Student: The target is a TetR/AcrR family transcriptional regulator from Actinomycetes: MAEIAENVGLTQAGLLYHFPSKASLLLAVLEERERRNDEAENRWIEAGNDYISAFLHTLQTNERSPSLVQLFAVLSAEGIAATHPSHDWWVSRYERLVGNATAGLSGVVDPSRLPAGVTTETVARWLIAMSDGLRIQWLLSPGSLNRHHTVAQFAALLEPYLKPSVDGSSTTDPET

The starting minibinder is: MSKKEKKKKKKERKKMRKLATEAIKLIDQMANALDQAYDNHGGDMTKEEIEELRDKAAELEDIKSIIQSVKEKLR

Here is the predicted structure of the unmutated complex.
């Protein structure tokens, strides 16, 4: 199957080569993906889910488009160089990412439970760093790693630092 | 914004719209190739192979939709 798709130019790497375009268009594509992700996370939270589950849902959704995940990885690495034309865009992108995650986690994390010197922003950076690092591993070996699930396993380690959930004691549900 | 800056920004928007149009056309060609591969070989494909082909087609549609939105914003 992959051989048939490759014979017609449909590899994931081939998709990137078919957009030998200016950095501006590629960044605009990533911006639109980000906008759609933000809208979906807002709807997920409005439906009653917490921020951590919304974050994981976004990772799962993004994994359905591996070429965009790879585009993010390649372009963000290039943007590290201070002289690169996209550098300031990437600085701003990561500031937004950390800020949004910190704000979202403020509804989930209990700061009084955090170790000395650890803030909600620190937890946001941990979550983002784990997602970023596992992205590379997943792109290199997609069949050997379920990235969003592995991030979920890491997030489970954060349980001691989270606000206590309201223990749902039994109630008389009219339908039950 | 100066007159010179407005003209440069408008020229860049036109260039970006042209690139977006070319990308959409290429994606449509790739989607057609996937359809032809399924039409030609679908009876010989495993379940996993058919699912992989569908996943690639869905990815192309998602990327196309994103580029169409970007192109519309550049009008």
């Amino acid at each position: 199957m992959a051989e048939i798709a490759e014979n017609v130019g449909l590899t994931q790497a081939g998709l990137l080569y078919h957009f030998p375009s200016k950095a501006s268009l590629l960044l605009a594509v990533l911006e639109e993906r980000e906008r759609r992700n933000d809208e979906a996370e807002n709807r997920w939270i409005e439906a009653g889910n917490d921020y951590i589950s919304a974050f994981l849902h976004t990772l799962q959704t993004n994994e359905r488009s591996p070429s965009l995940v790879q585009l993010f990885a390649v372009l963000s690495a290039e943007g590290i160089a201070a002289t690169h034309p996209s550098h300031d865009w990437w600085v701003s992108r990561y500031e937004r990412l950390v800020g949004n995650a910190t704000a979202g986690l403020s509804g989930v994390v209990d700061p009084s439970r955090l170790p000395a010197g650890v803030t909600t922003e620190t937890v946001a950076r941990w979550l983002i760093a784990m997602s970023d690092g596992l992205r590379i591993q997943w792109l290199l070996s997609p069949g050997s790693l379920n990235r969003h699930h592995t991030v979920a396993q890491f997030a489970a380690l954060l349980e001691p630092y989270l606000k206590p959930s309201v223990d749902g004691s039994s109630t008389t549900d009219p339908e039950t | 914004m100066s007159k010179k800056e407005k003209k440069k920004k408008k020229k860049e928007r036109k260039k970006m719209r042209k690139l977006a149009t070319e990308a959409i056309k290429l994606i449509d060609q790739m989607a057609n190739a996937l359809d032809q591969a399924y039409d030609n070989h679908g009876g010989d494909m495993t379940k996993e192979e058919i699912e992989e082909l569908r996943d690639k087609a869905a990815e192309l549609e998602d990327i196309k939709s994103i580029i169409q939105s970007v192109k519309e914003k550049l009008r």

Tutor: Every structure and binding outcome here is a prediction, untested by experiment.

Student: Where does a binder with L26K, L60P and S69P stand against the starting design?

Tutor: Far behind in predicted binding. Originally, L26 in helix 1 meets target H18, while in helix 2, L60 grazes target L15 and S69 hydrogen-bonds to target R36. The mutant cannot be placed reliably. Two prolines plausibly disrupt helix 2, though no swap is isolated.

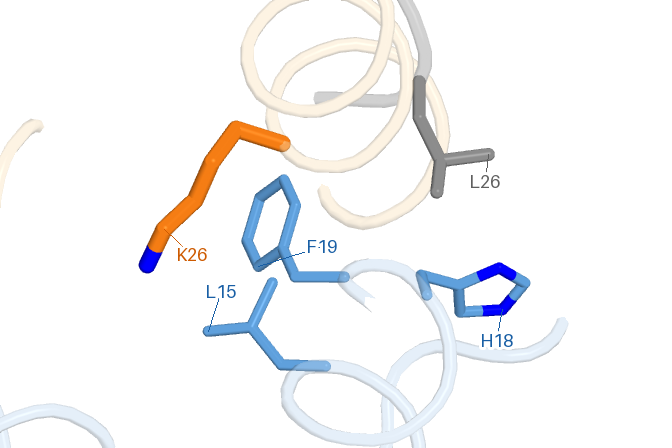
L26K, overlaid on the earlier pose near target L15, H18 and F19, with the old side chain gray, the new orange and the target blue. Only one of the repeated predictions is pictured each time, with dashes for its possible hydrogen bonds; only those that persist from model to model count as bonds in the text.

Student: Would M45F bind better or worse?

Tutor: Worse, by prediction. M45, in the loop between the binder's helices, rests against target M1. A rigid ring may fit there less easily than flexible methionine, but the mutant's pose is uncertain.

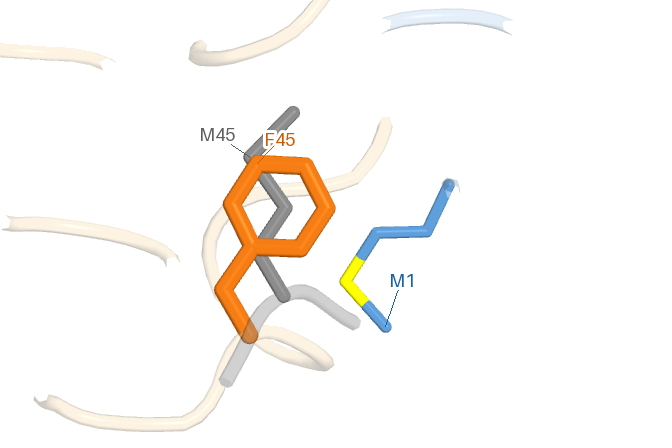
M45F beside target M1.

Student: Do M45W, E59M and V70F together improve, impair or maintain binding?

Tutor: They likely impair it severely, and no dependable pose emerges. In helix 2, methionine cannot reproduce E59's hydrogen bonds to the side chain and backbone of target S67. The two aromatics might also crowd target M1, A28 and E32.

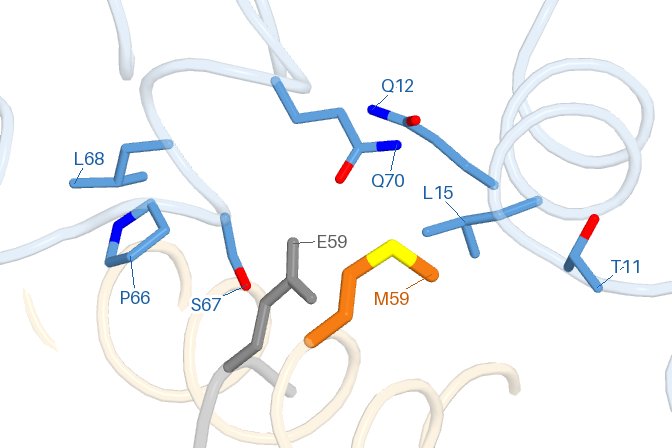
E59M near target L15, P66, S67 and L68.

Student: Imagine E52M, D62Y and I66Q. How would affinity compare?

Tutor: Much lower, as modelled, with the placement unresolved. These helix 2 swaps alter E52's contact with target M1, remove D62's salt bridge to target R33, and make I66 polar where it nestles among target V29, E32, R33 and R36. Their effects cannot be separated.

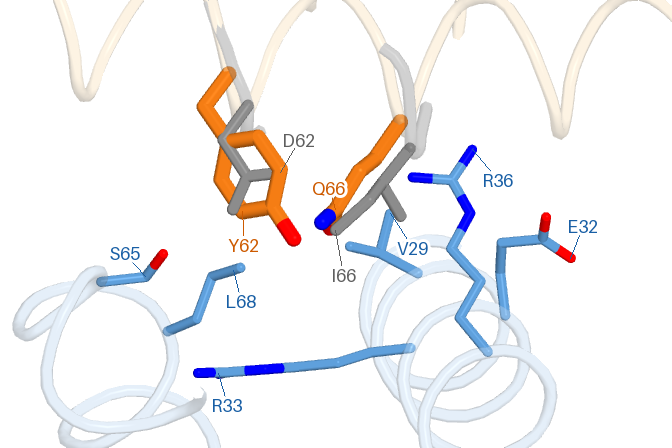
I66Q and D62Y near target V29, R33, R36 and S65.

Student: Can I order K15Q with E59D without losing binding?

Tutor: No, predicted binding drops. Glutamine removes a like-charge pairing between K15 in helix 1 and target K22, while aspartate shortens the acid reaching target S67. The shortening may cost more than the charge relief gains, but there is no trustworthy pose to check.

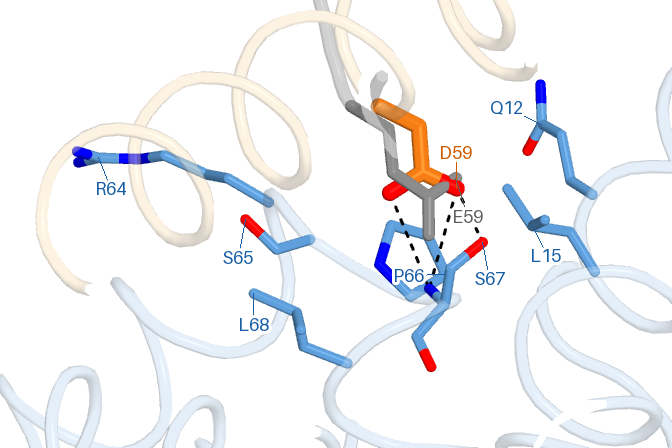
E59D near target S65, P66 and S67.

Student: Where does the M45S, E59Y, I67T mutant stand?

Tutor: Far behind in the prediction, without a settled pose. It trims the greasy side chains touching target M1 and F19 and replaces the acid at target S67 with a ring. Any of these could contribute.

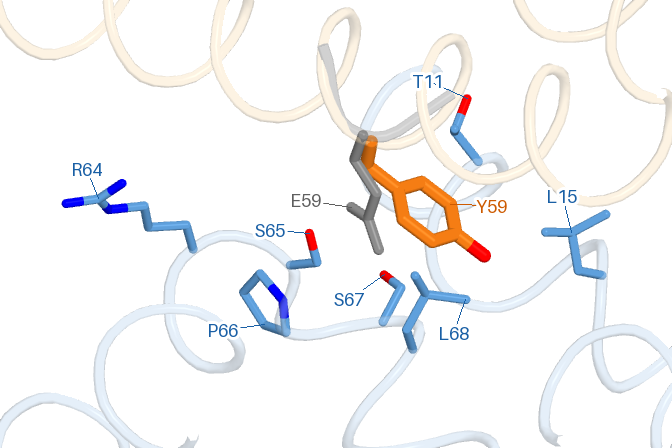
E59Y near target S65, P66 and S67.

Student: Would E49I with I63M bind better or worse?

Tutor: Much worse, the prediction says. In helix 2, E49 lies against target M1, and I63 against target L15 and L68. Methionine stays hydrophobic, so its length may matter, but the docking is uncertain and E49I could be responsible.

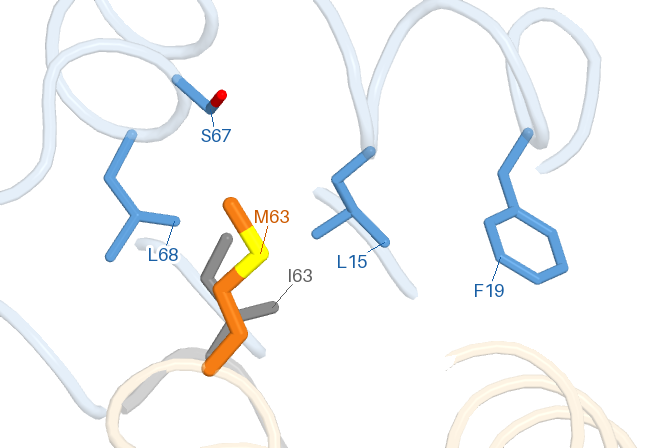
I63M near target L15, F19 and L68.

Student: What is your estimate for E49V, I63L and I66R?

Tutor: They likely impair binding greatly. The contacts at target M1, L15 and L68 get reshaped side chains, and I66R puts a positive charge beside target R33 and R36. Repulsion is plausible, though no reliable pose supports it.

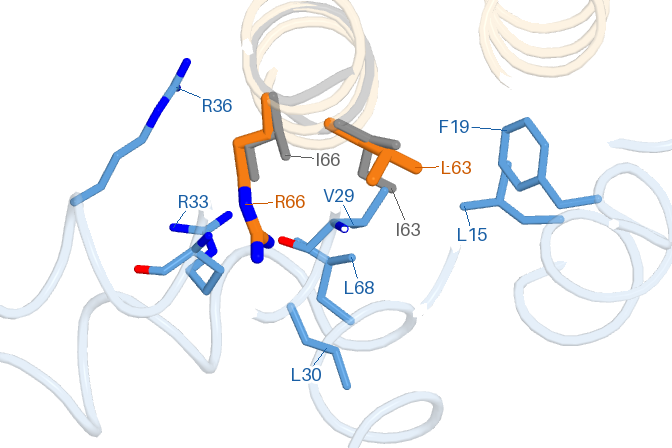
I66R and I63L, overlaid on the earlier pose near target L15, R33, R36 and L68.

Student: Suppose only M30R changes. How would affinity compare?

Tutor: Predicted affinity is much higher, making this the incumbent, the design to beat. In helix 1, M30 touches target L10 and L15, whereas arginine lies against T11. Binder L26 also shifts from target H18 to L15. A long chain with a polar tip may suit this loop, though the contacts hardly explain so large a gain.

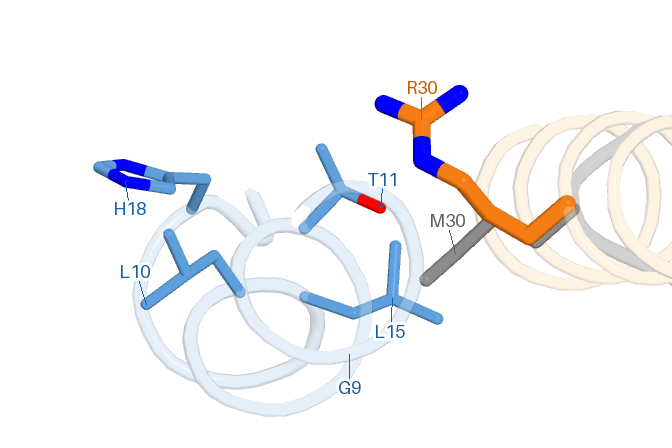
M30R near target L10, T11 and L15.

Student: Can I safely add E59D to the incumbent?

Tutor: No, expect binding to fall sharply. Aspartate keeps the contacts with target S65 and P66 and both hydrogen bonds to S67, but binder L26 loses target L15. Perhaps the shorter acid maintains those bonds only by shifting the binder.

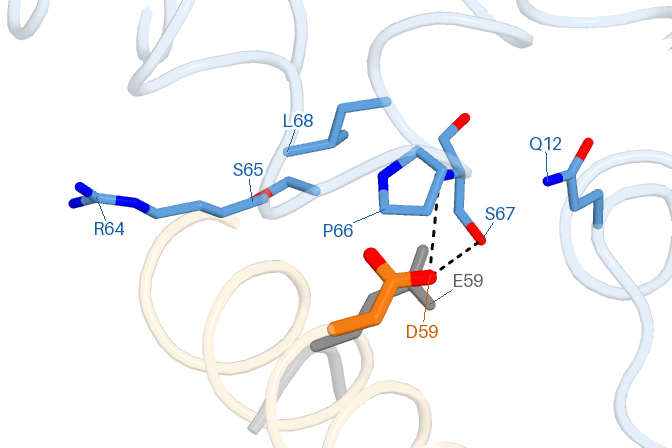
E59D near target S65, P66, S67 and L68.

Student: Where does K56A stand?

Tutor: Behind the incumbent, as computed. K56 in helix 2 lies along target Q12 and hydrogen-bonds to it through its own backbone. Alanine merely brushes target V8 and T11, and binder I66 loses target R33. Lysine's length probably helps seat the helix.

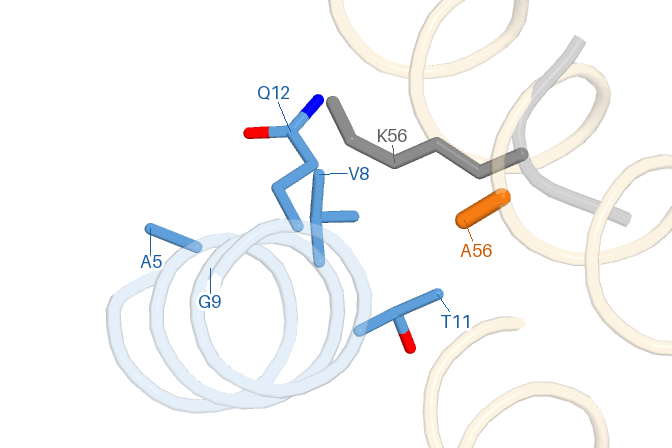
K56A near target V8, T11 and Q12.

Student: Would L53R with E59F bind better or worse?

Tutor: Far worse, by prediction, and its placement is unclear. L53 in helix 2 has no lasting target contact in the incumbent. Phenylalanine cannot supply E59's hydrogen bonds to target S67, making it the likelier cause, although it is not isolated.

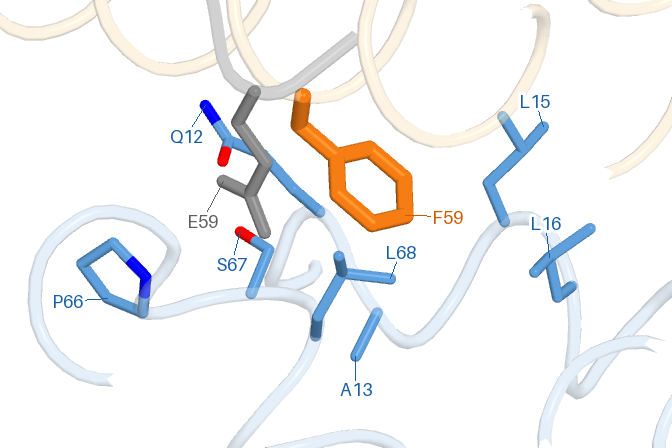
E59F near target P66, S67 and L68.

Student: Do L26Q and D62Y improve, impair or maintain binding?

Tutor: They likely improve it, and both carry forward. Q26 gives up the contact with target L15. Y62 trades a salt bridge to target R33 and a hydrogen bond to S65 for packing against S65 and L68. Covering that leucine may help, but the credit belongs to the pair. Evidently D62Y's earlier combination did not rule it out.

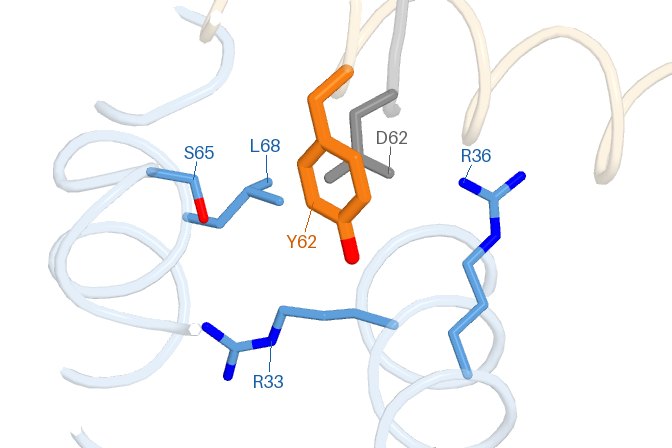
D62Y near target R33, S65 and L68.

Student: Imagine adding E49Q. What happens to affinity?

Tutor: Modelled affinity is roughly unchanged, so the incumbent stays. Neither side chain holds a steady target contact here, which may be why the charge matters little.

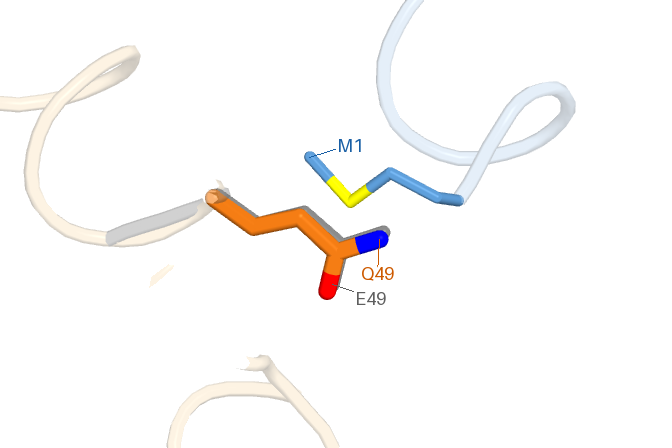
E49Q near target M1, with the old binder overlaid on the new pose.

Student: Can I order E59P with I67Q without worry?

Tutor: No, predicted binding drops steeply, with no clear pose. I67 only skims target V29. Proline removes E59's side-chain bonds to target S67 and may also kink helix 2.

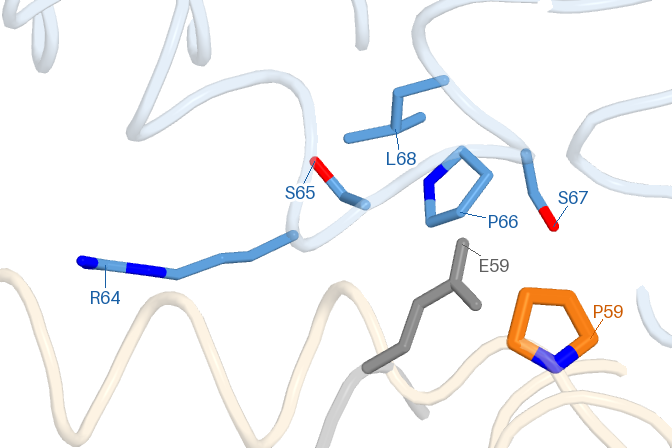
E59P, overlaid on the earlier pose near target S65, P66 and S67.

Student: Where does the L19D, A23L, I63V mutant stand?

Tutor: Ahead in predicted binding, so it becomes the incumbent. In helix 1, D19 largely releases target K22, while L23 reaches target L16, which alanine does not. V63 keeps target L68 and also meets L16. Binder K15, R30 and E52 gain contacts with target S21, L15 and M1 respectively, while Y62 loses target S65. Covering L16 may help, but no swap is tested alone.

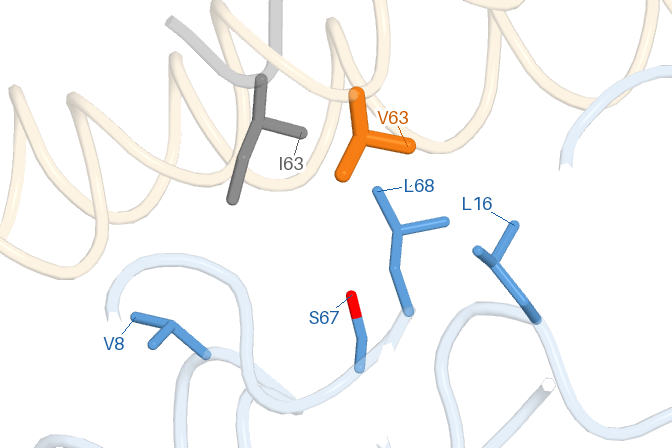
I63V near target L16 and L68.

Student: Would I27L, R30Y and E59V bind better or worse?

Tutor: Much worse, as predicted. In helix 1, L27 loses isoleucine's faint contact with target L15. R30 hydrogen-bonds to the target's G9 backbone and touches L10 and L15, whereas tyrosine bonds to H18 instead. V59 touches target S67 and L68 without hydrogen bonds. Binder D55 picks up target S67, apparently not enough, as K15 loses target S21 and both L23 and V63 lose target L16.

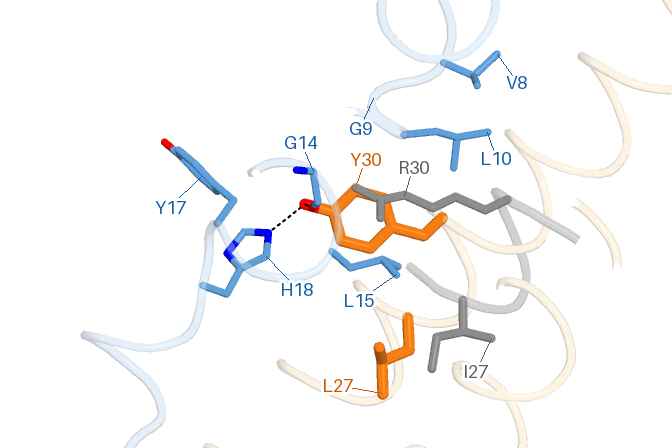
R30Y and I27L near target G9, L10, L15 and H18.

Student: Which design is best overall?

Tutor: The one carrying L19D, A23L, L26Q, M30R, D62Y and I63V, with a confidently predicted interface far better than the starting one: MSKKEKKKKKKERKKMRKDATELIKQIDQRANALDQAYDNHGGDMTKEEIEELRDKAAELEYVKSIIQSVKEKLR

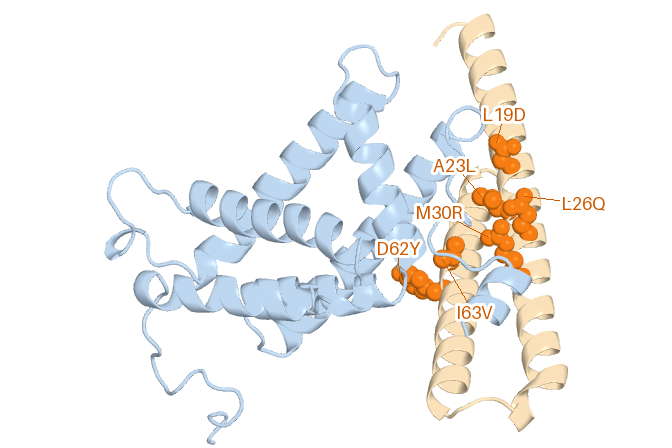
The final complex, with the target pale blue, the binder pale orange and the changed side chains as orange spheres.

Student: What does this target want from a binder?

Tutor: The predictions favor glutamate at binder position 59, bonding to target S67, and arginine at 30, along target G9, L10 and L15. Long side chains at 56 and flexible methionine at 45 beat the replacements tried. With less certainty, since they changed in groups, the predictions favor hydrophobic residues at 23, 62 and 63 covering target L16 and L68.

In the modelled interface, binder I66 and V70 provide nonpolar packing around target V29, S65 and S69 hydrogen-bond to target R36, and K73 pairs with target E32. Avoid shortening or replacing E59, and be wary of prolines in helix 2 or polar residues at 66.